# Designing an antibody Fv against an excisionase family protein

The target is an excisionase family DNA binding protein from Nonomuraea.

Target sequence: MTIEKLGDKLFATVPEVSRILRADERTIRKAIGEGQIPATKVGAIHRVPVAWLRGQALLNAPDIEVEVISSAA

Starting Fv, with heavy chain (HC) and light chain (LC) each numbered sequentially: VH: QVQLVQSGAEVKKPGSSVKVSCKASGGTFNIYVISWVRQAPGQGLEWMGGILRIFRSANYAQKFQGRVTITADESTSTAYMELSSLRSEDTAVYYCARQDLGLPIDSFLYWGRGTLVTVSS VL: DIQMTQSPSTLSASVGDRVTITCRASEGIDDELAWYQQKPGKAPKLLIYKASTLQSGVPSRFSGSRSGTEFTLTISSLQPDDFATYYCQQYYSIYDTFGGGTKVEIK

Predicted structure:
Amino acid sequence: MTIEKLGDKLFATVPEVSRILRADERTIRKAIGEGQIPATKVGAIHRVPVAWLRGQALLNAPDIEVEVISSAA
Amino acid sequence: QVQLVQSGAEVKKPGSSVKVSCKASGGTFNIYVISWVRQAPGQGLEWMGGILRIFRSANYAQKFQGRVTITADESTSTAYMELSSLRSEDTAVYYCARQDLGLPIDSFLYWGRGTLVTVSS
Amino acid sequence: DIQMTQSPSTLSASVGDRVTITCRASEGIDDELAWYQQKPGKAPKLLIYKASTLQSGVPSRFSGSRSGTEFTLTISSLQPDDFATYYCQQYYSIYDTFGGGTKVEIK
């Protein structure tokens, strides 16, 4: 599941976070409990901010290379 | 530029274990998955499992559950796959591949060159 | 596990032919399917993701489509560089699965 499929949602569920981060739901719940993943709990349901997920995706941006200047043989 | 550098070819006896390494270099600090995919001679691609580096959380294909262990060393940006109780059917090329949580791509864009593991008596 | 059934397993074709390869998922995977090309002795190369989006640098003769749980890779006019084995892969589940592969051989 790609993060773009969350659209305009403000919060993601544990199953959605599991598919985006590619970790099982038990791991996601443990990471929430340990503070590695921010979440608000409403009853039994965890709500993970989509803004946090999008911030994590931006950290994976490809390197920018200025190879043309340094490629002289 | 992301590069995945795998350890060299290995020859193993049945009943032993093998541990293959995959060092990721290039790119920024990231959340990514390193997966292991094997291919026996003349056969298709088979996903074995993957590890989410930041949580050190591994998931395994049911076929390999109990025989494969995937770990990561954050300080060296290296993932490891260890396969135990080797059999001749485990003779294959073992690839590591990386899925970044980049905006457009969640598939395996970056692959290692593969590590040949030969299991013979 | 989500099973990916890929067909045909082998396909003989000539340069200039239109080639079609099919994968069927055992359950709904949305559009979360990729296609890979693999040449002998090389790692797989990503061609298409999200069922129909071409990866950067992939020739436009490659296209992907989806109808429900059926996915198709099309090469509109086969080139000499396209003789290879092709794999589909679903990434909807955290447990990835590949199709069995399609070897495209010269006729």

All structures and outcomes here are computed predictions, untested by experiment.

## Step 1: HC I31L/LC D31T/LC Y92E

HC I31 rests against target Q56 and hydrogen-bonds through its backbone to target N60. LC D31 forms a salt bridge with target K5, and LC Y92 contacts target R19. With all three mutated, the predicted outcome for binding is a decline.

The complex cannot be placed reliably, so the new contacts are unknown. Threonine cannot form a salt bridge, which may matter, but no single mutation can be blamed. The starting design remains the parent, the design on which the next step builds.

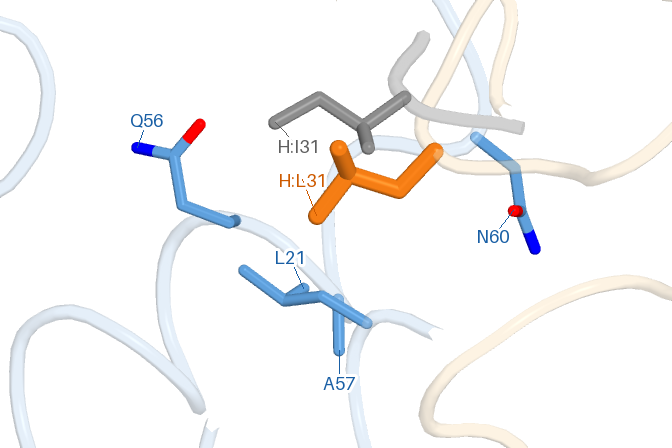
HC I31L near target L21, Q56, A57 and N60, with the old side chain gray, the new one orange and target residues blue. The close-ups each come from a single predicted structure, whose polar contacts are dashed; the description keeps to bonds found in a majority of the models.

## Step 2: HC I31P/LC Y92F

These mutations again replace the residues touching target Q56, N60 and R19. Following them, the target is expected to be bound about as well as by the parent.

HC P31 still meets Q56 but loses the backbone hydrogen bond to N60. LC F92 stays against R19, suggesting that the tyrosine hydroxyl is dispensable. Neither mutation is kept.

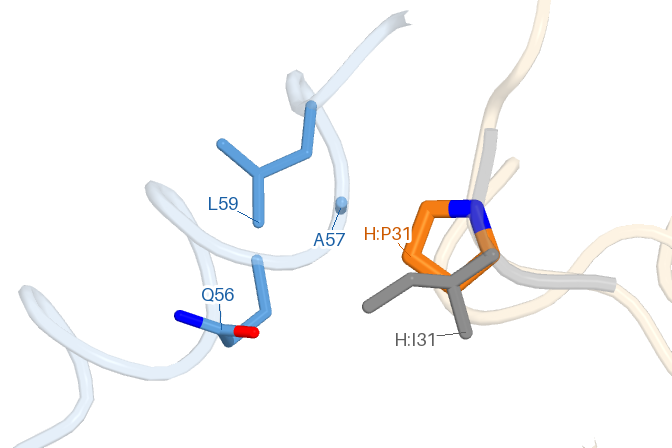
HC I31P near target Q56, A57 and L59, with the old binder superimposed on the new pose.

## Step 3: LC I94A

LC I94 lies against target R22 and D24, and its backbone hydrogen-bonds to R22. When alanine is introduced, the modelled complex is weaker.

LC A94 touches only R22, without the hydrogen bond. New contacts from HC N59 to target A23 and D24, and from LC Y92 to target M1, do not compensate. A methyl group is probably too small to cover this target loop, and isoleucine stays.

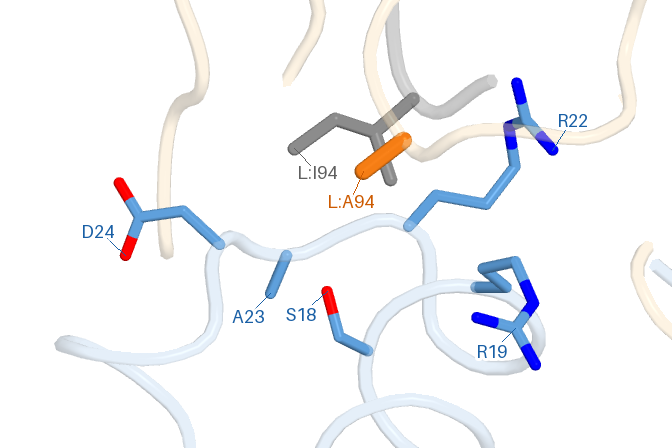
LC I94A beside target S18, R19, R22, A23 and D24.

## Step 4: HC F29S/I31M/F55L

HC F29 has no steady target contact, HC I31 meets target Q56 and N60, and HC F55 lies against target A31, Q36 and I37. Replacing all three is predicted to strengthen binding.

HC S29 now contacts target L59 and hydrogen-bonds to N60. The long, flexible HC M31 retains the earlier contacts and reaches target L21, while HC L55 covers the same patch as phenylalanine. HC I54 also settles against target W52 and Q56, and HC L103 against target A57. A broader fit along this helix plausibly explains the gain, though the credit belongs to the set. This design becomes the parent.

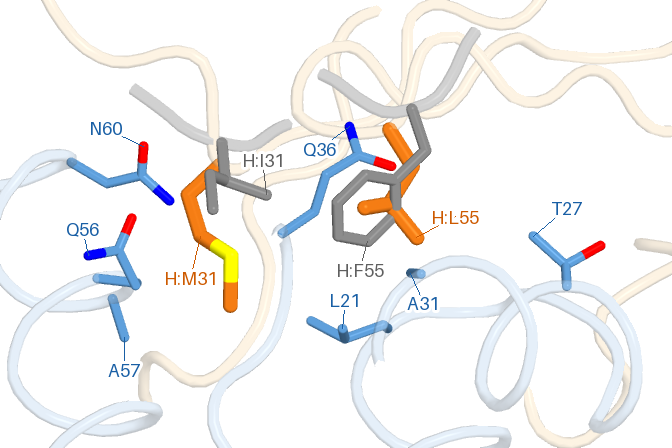
HC F55L and I31M among target L21, T27, A31, Q36, Q56, A57 and N60.

## Step 5: HC L103I/LC I94E

HC L103 contacts target A57 and N60, while LC I94 contacts target R22. Given these mutations, we would expect greatly diminished binding.

HC I103 only grazes A57, and HC I54 leaves target W52 and Q56. LC E94 touches R22 but forms no salt bridge. Isoleucine branches closer to the backbone than leucine and may fit poorly, while the glutamate brings an apparently unpaired charge. Either could contribute, and both are discarded.

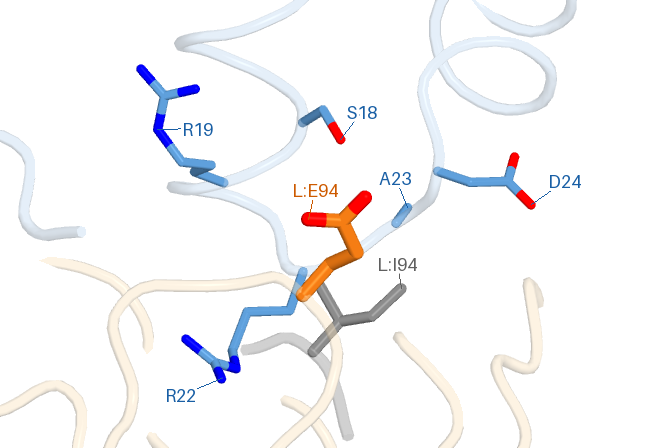
LC I94E beside target S18, R19, R22, A23 and D24.

## Step 6: HC L52F/HC L55Y/LC Y91E

HC L52 touches target L21, HC L55 covers target A31, Q36 and I37, and the LC Y91 backbone hydrogen-bonds to target R22. After this change, the computed outcome is a decline in binding.

All three replacements preserve those contacts. The losses lie nearby: HC M31 leaves L21, and HC I54 leaves target W52 and Q56. The larger rings may displace their neighbors, although the new LC charge could also be responsible. The parent stands.

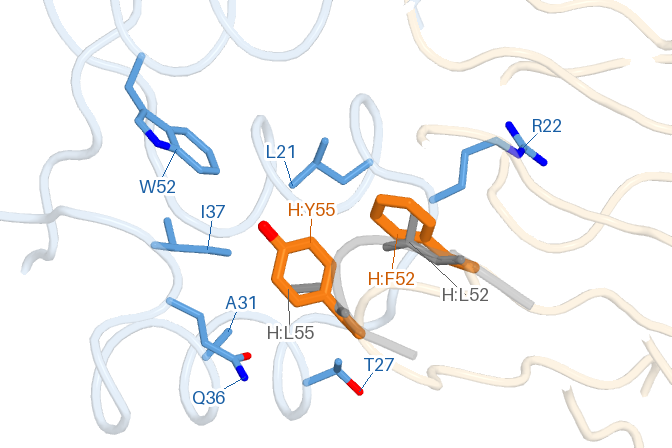
HC L55Y and L52F near target L21, R22, T27, A31, Q36, I37 and W52.

## Step 7: HC D106E

HC D106 sits against target T2. Following its extension to glutamate, the target is predicted to be bound about as well as before.

HC E106 touches target M1 and T2 and hydrogen-bonds to their backbones, while HC G102 gains a backbone hydrogen bond with target I3. Exposed polar groups give up bonds to water when they pair, which may explain why these additions bring no clear benefit. The mutation is not adopted here.

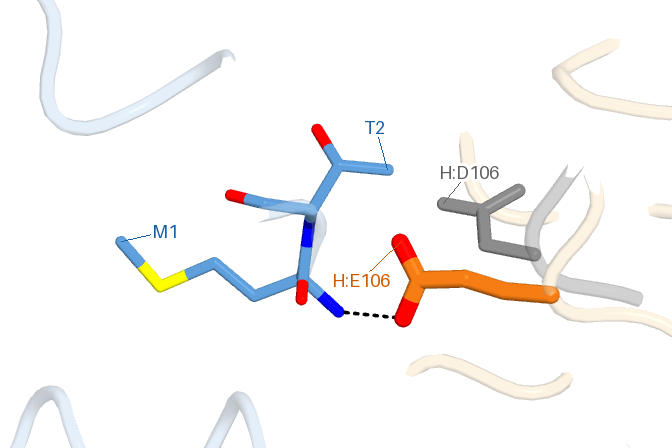
HC D106E beside target M1 and T2.

## Step 8: HC P104D

HC P104, in the third heavy-chain binding loop, has no steady contact with the target. When aspartate is introduced, the predicted complex is tighter.

HC D104 itself only brushes target T2. Its neighbors do more: HC G102 forms a backbone hydrogen bond with target I3, and HC L103 reaches target L58. Proline restricts backbone geometry, so removing it probably lets the loop settle against the target. This design is the new parent.

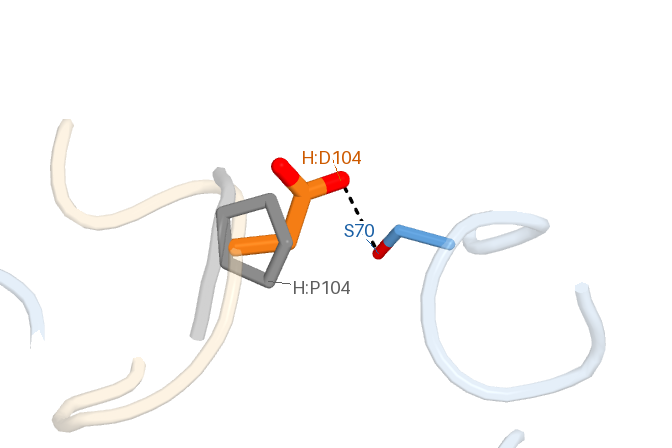
HC P104D, shown with target S70.

## Step 9: HC L109A

HC L109 makes no lasting target contact. Shortening it to alanine leaves predicted binding essentially unchanged.

HC A109 is likewise out of contact, although LC I94 regains its backbone hydrogen bond to target R22. The position seems peripheral to recognition, and the parent is retained.

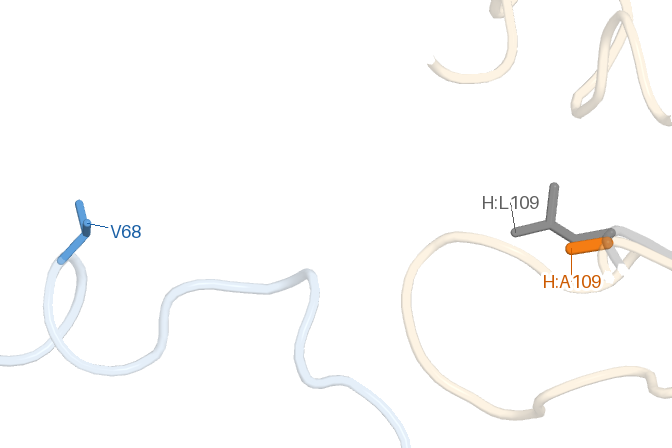
HC L109A, shown with target V68.

## Step 10: HC S29T/LC I94L

HC S29 touches target L59 and N60, hydrogen-bonding to the latter, and LC I94 lies against target R22 and D24. Given these conservative mutations, expected binding is about the same.

HC T29 keeps L59 but loses N60, whereas LC L94 adds target A23. A small loss may offset a small gain, or neither may matter much. The pair is not carried forward.

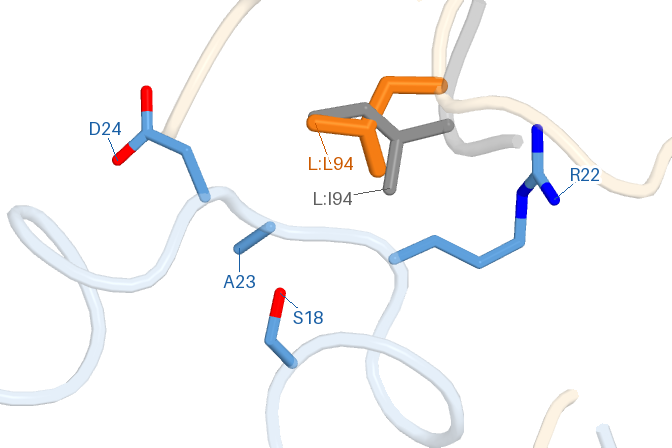
LC I94L beside target S18, R22, A23 and D24.

## Step 11: HC V33T/D104E

HC V33 contacts target R22, and HC D104 skims target T2. With both replaced, the predicted outcome is no appreciable change.

HC T33 loses steady contact with R22, apparently at little cost, and HC E104 stays at the fringe of T2. The length of the acidic side chain at 104 seems unimportant. The parent stays.

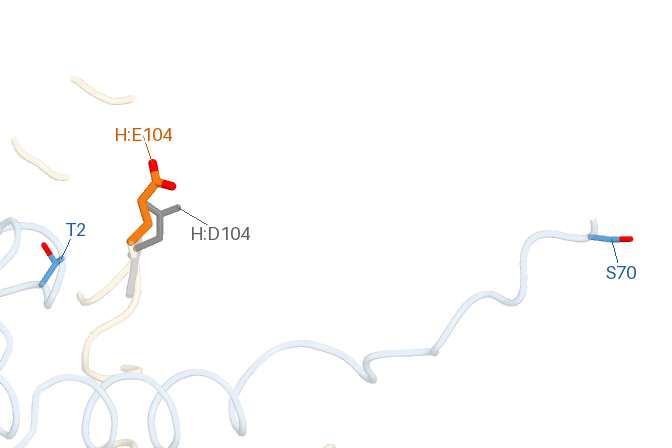
HC D104E near target T2 and S70.

## Step 12: HC I54F/L55E

HC I54 rests on target W52 and Q56, and HC L55 on target A31, Q36 and I37. Following these mutations, the target is predicted to be bound far worse than by the parent.

HC F54 loses both partners and only grazes Q36. HC E55 touches target T27 and A31 but leaves Q36 and I37, and its charge lies close to target E34. HC D104 also approaches a like charge, target E4. Lost hydrophobic packing and repulsion are both plausible causes, and the pair is dropped.

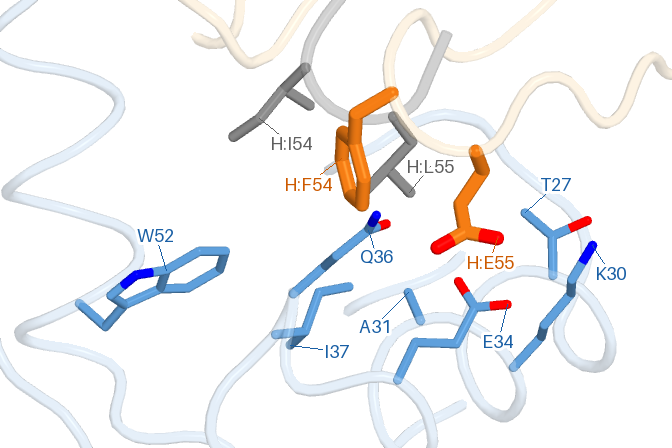
HC L55E and I54F near target T27, K30, A31, E34, Q36, I37 and W52.

## Step 13: HC D104A

HC D104 has only marginal contact with target T2. When alanine is introduced, the modelled complex is about as tight as before.

HC A104 brushes T2 in the same way. Since the carboxylate is dispensable, the gain in step 8 more likely comes from removing proline than from adding charge. The parent keeps aspartate.

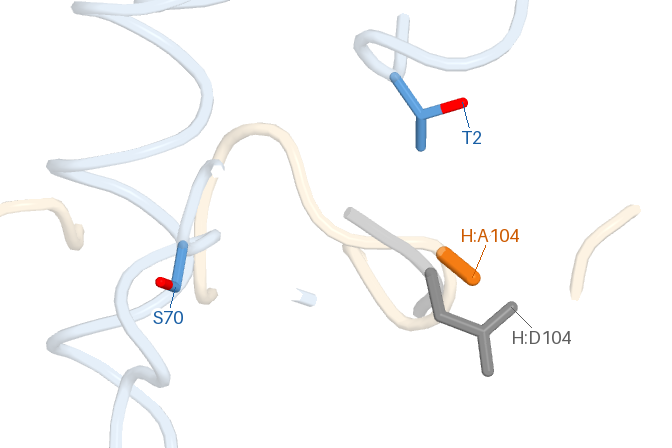
HC D104A near target T2 and S70.

## Step 14: HC S57I/HC L103Y/LC I94F

HC S57 lightly touches target A23 and T27, HC L103 contacts target A57 and L58, and LC I94 contacts target R22 and D24. Enlarging all three greatly weakens predicted binding.

HC I57 meets T27, and LC F94 adds A23. HC Y103 leaves L58, reaches target I3 and E4, and hydrogen-bonds to target R54. However, the whole pose shifts, and HC S29 loses its hold on target L59 and N60. The combined bulk probably disrupts the existing fit, and none of it is kept.

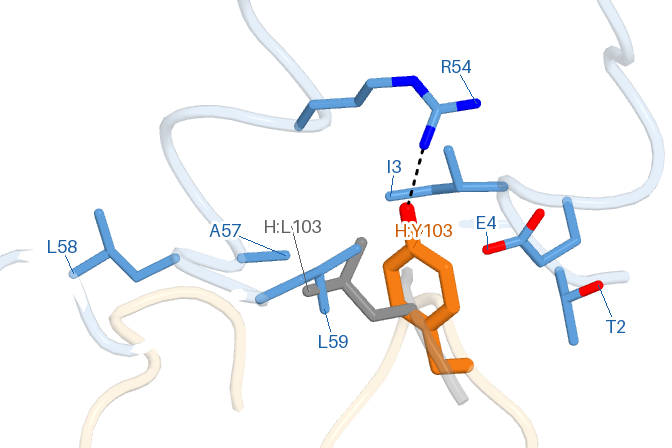
HC L103Y among target T2, I3, E4, R54, A57, L58 and L59.

## Step 15: HC T28V/L52Y/Q99G

HC T28 grazes target L59, HC L52 contacts target L21, and HC Q99 touches and hydrogen-bonds to target R22. Given these mutations, we would expect diminished binding.

HC V28 remains marginal and HC Y52 keeps L21, but HC G99 has no side chain to engage R22. The pose moves, costing the contacts of HC S29 with L59, HC M31 with target N60, and HC L55 with target I37. As in step 6, a ring at 52 accompanies losses nearby, though the glycine could equally be responsible. The parent stands.

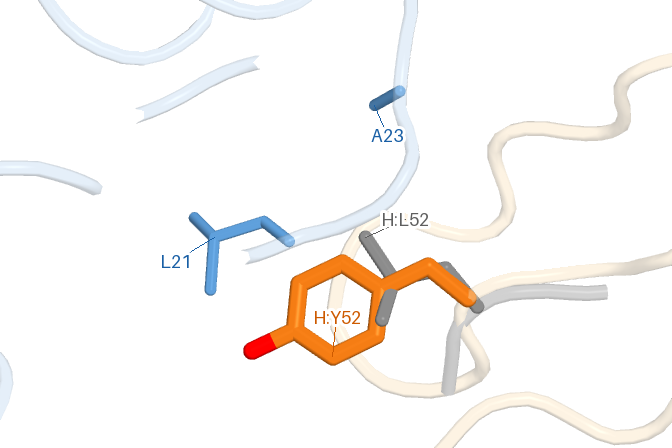
HC L52Y beside target L21 and A23.

## Step 16: HC V33I/D106E

HC V33 contacts target R22, while HC D106 touches target T2 and hydrogen-bonds to the backbone of target M1. With both lengthened, the predicted outcome is a large improvement.

HC I33 stays against R22. HC E106 hydrogen-bonds to the M1 and T2 backbones and forms a salt bridge with R22, while LC E32 gives up its bridges to target K5 and R19.

D106E alone is neutral in step 7, where that salt bridge is absent. Isoleucine may help position the arginine, or the intervening P104D may let the glutamate reach it. V33I is never tested alone, so the credit cannot be divided. Both mutations enter the parent.

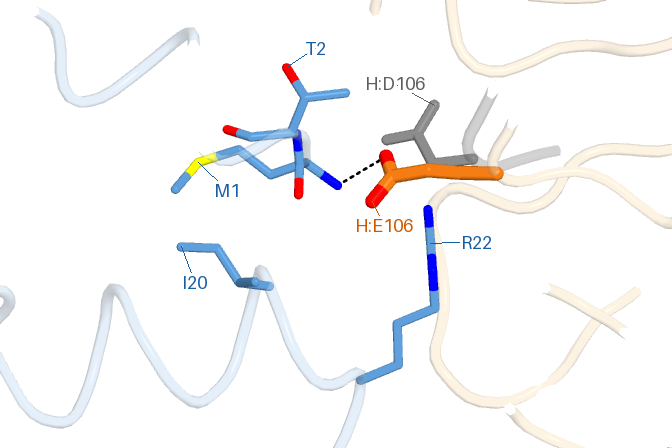
HC D106E near target M1, T2, I20 and R22.

## Step 17: HC Q99K/LC I94L

HC Q99 now only brushes target R22, and LC I94 covers target R22, A23 and D24. Following these mutations, the target is expected to be bound far worse.

LC L94 preserves its contacts, but HC K99 finds no steady partner, and HC E106 loses its hydrogen bond to target M1. Because I94L is tolerated in step 10, suspicion falls on lysine, whose positive charge may disturb the acidic site around R22. It is not tested alone, however. Both mutations are discarded.

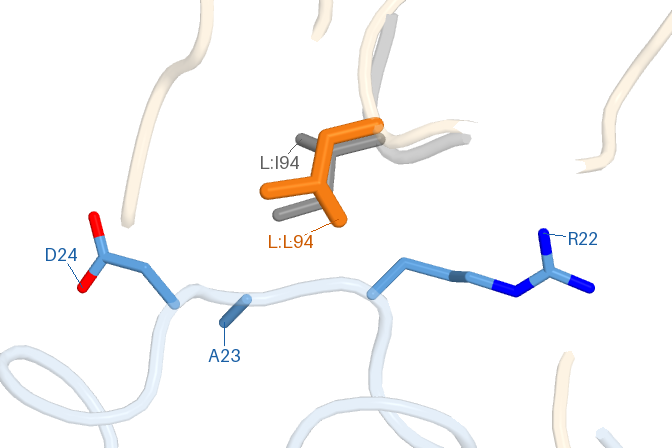
LC I94L beside target R22, A23 and D24.

## The resulting design

The best design comes from step 16 and carries HC F29S/I31M/V33I/F55L/P104D/D106E with the original LC. It is predicted to bind far better than the start, with a confidently modelled interface.

Final sequence: VH: QVQLVQSGAEVKKPGSSVKVSCKASGGTSNMYIISWVRQAPGQGLEWMGGILRILRSANYAQKFQGRVTITADESTSTAYMELSSLRSEDTAVYYCARQDLGLDIESFLYWGRGTLVTVSS VL: DIQMTQSPSTLSASVGDRVTITCRASEGIDDELAWYQQKPGKAPKLLIYKASTLQSGVPSRFSGSRSGTEFTLTISSLQPDDFATYYCQQYYSIYDTFGGGTKVEIK

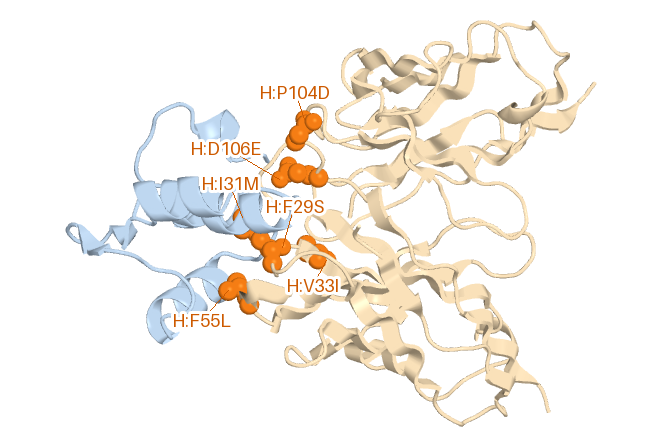
The final complex, with the target pale blue, the binder pale orange and side chains that differ from the start as orange spheres.

## What the target wants from a binder

The predictions favor surrounding target R22 with complementary chemistry: salt bridges from HC E106 and LC E32, a backbone hydrogen bond from LC Y91, and aliphatic contacts from HC I33, HC L101 and LC I94. At the target's N-terminus, they favor HC E106 bonding to the M1 and T2 backbones, HC G102 pairing with I3, and an acid at LC 31 facing K5.

On the helical surfaces, the favored side chains are mostly aliphatic. HC M31 and L52 meet target L21, HC I54 meets target W52 and Q56, HC L55 covers target A31, Q36 and I37, and HC L103 meets target A57 and L58. A small polar residue, HC S29, suits target N60.

The clearest things to avoid are proline at HC 104, where aspartate, glutamate and alanine appear interchangeable, and alanine at LC 94. With less certainty, because these mutations come in groups, the predictions also disfavor rings at HC 52, 54 and 103, isoleucine at HC 103, glutamate or phenylalanine at LC 94, an acid at HC 55 near target E34, and lysine or glycine at HC 99 near target R22.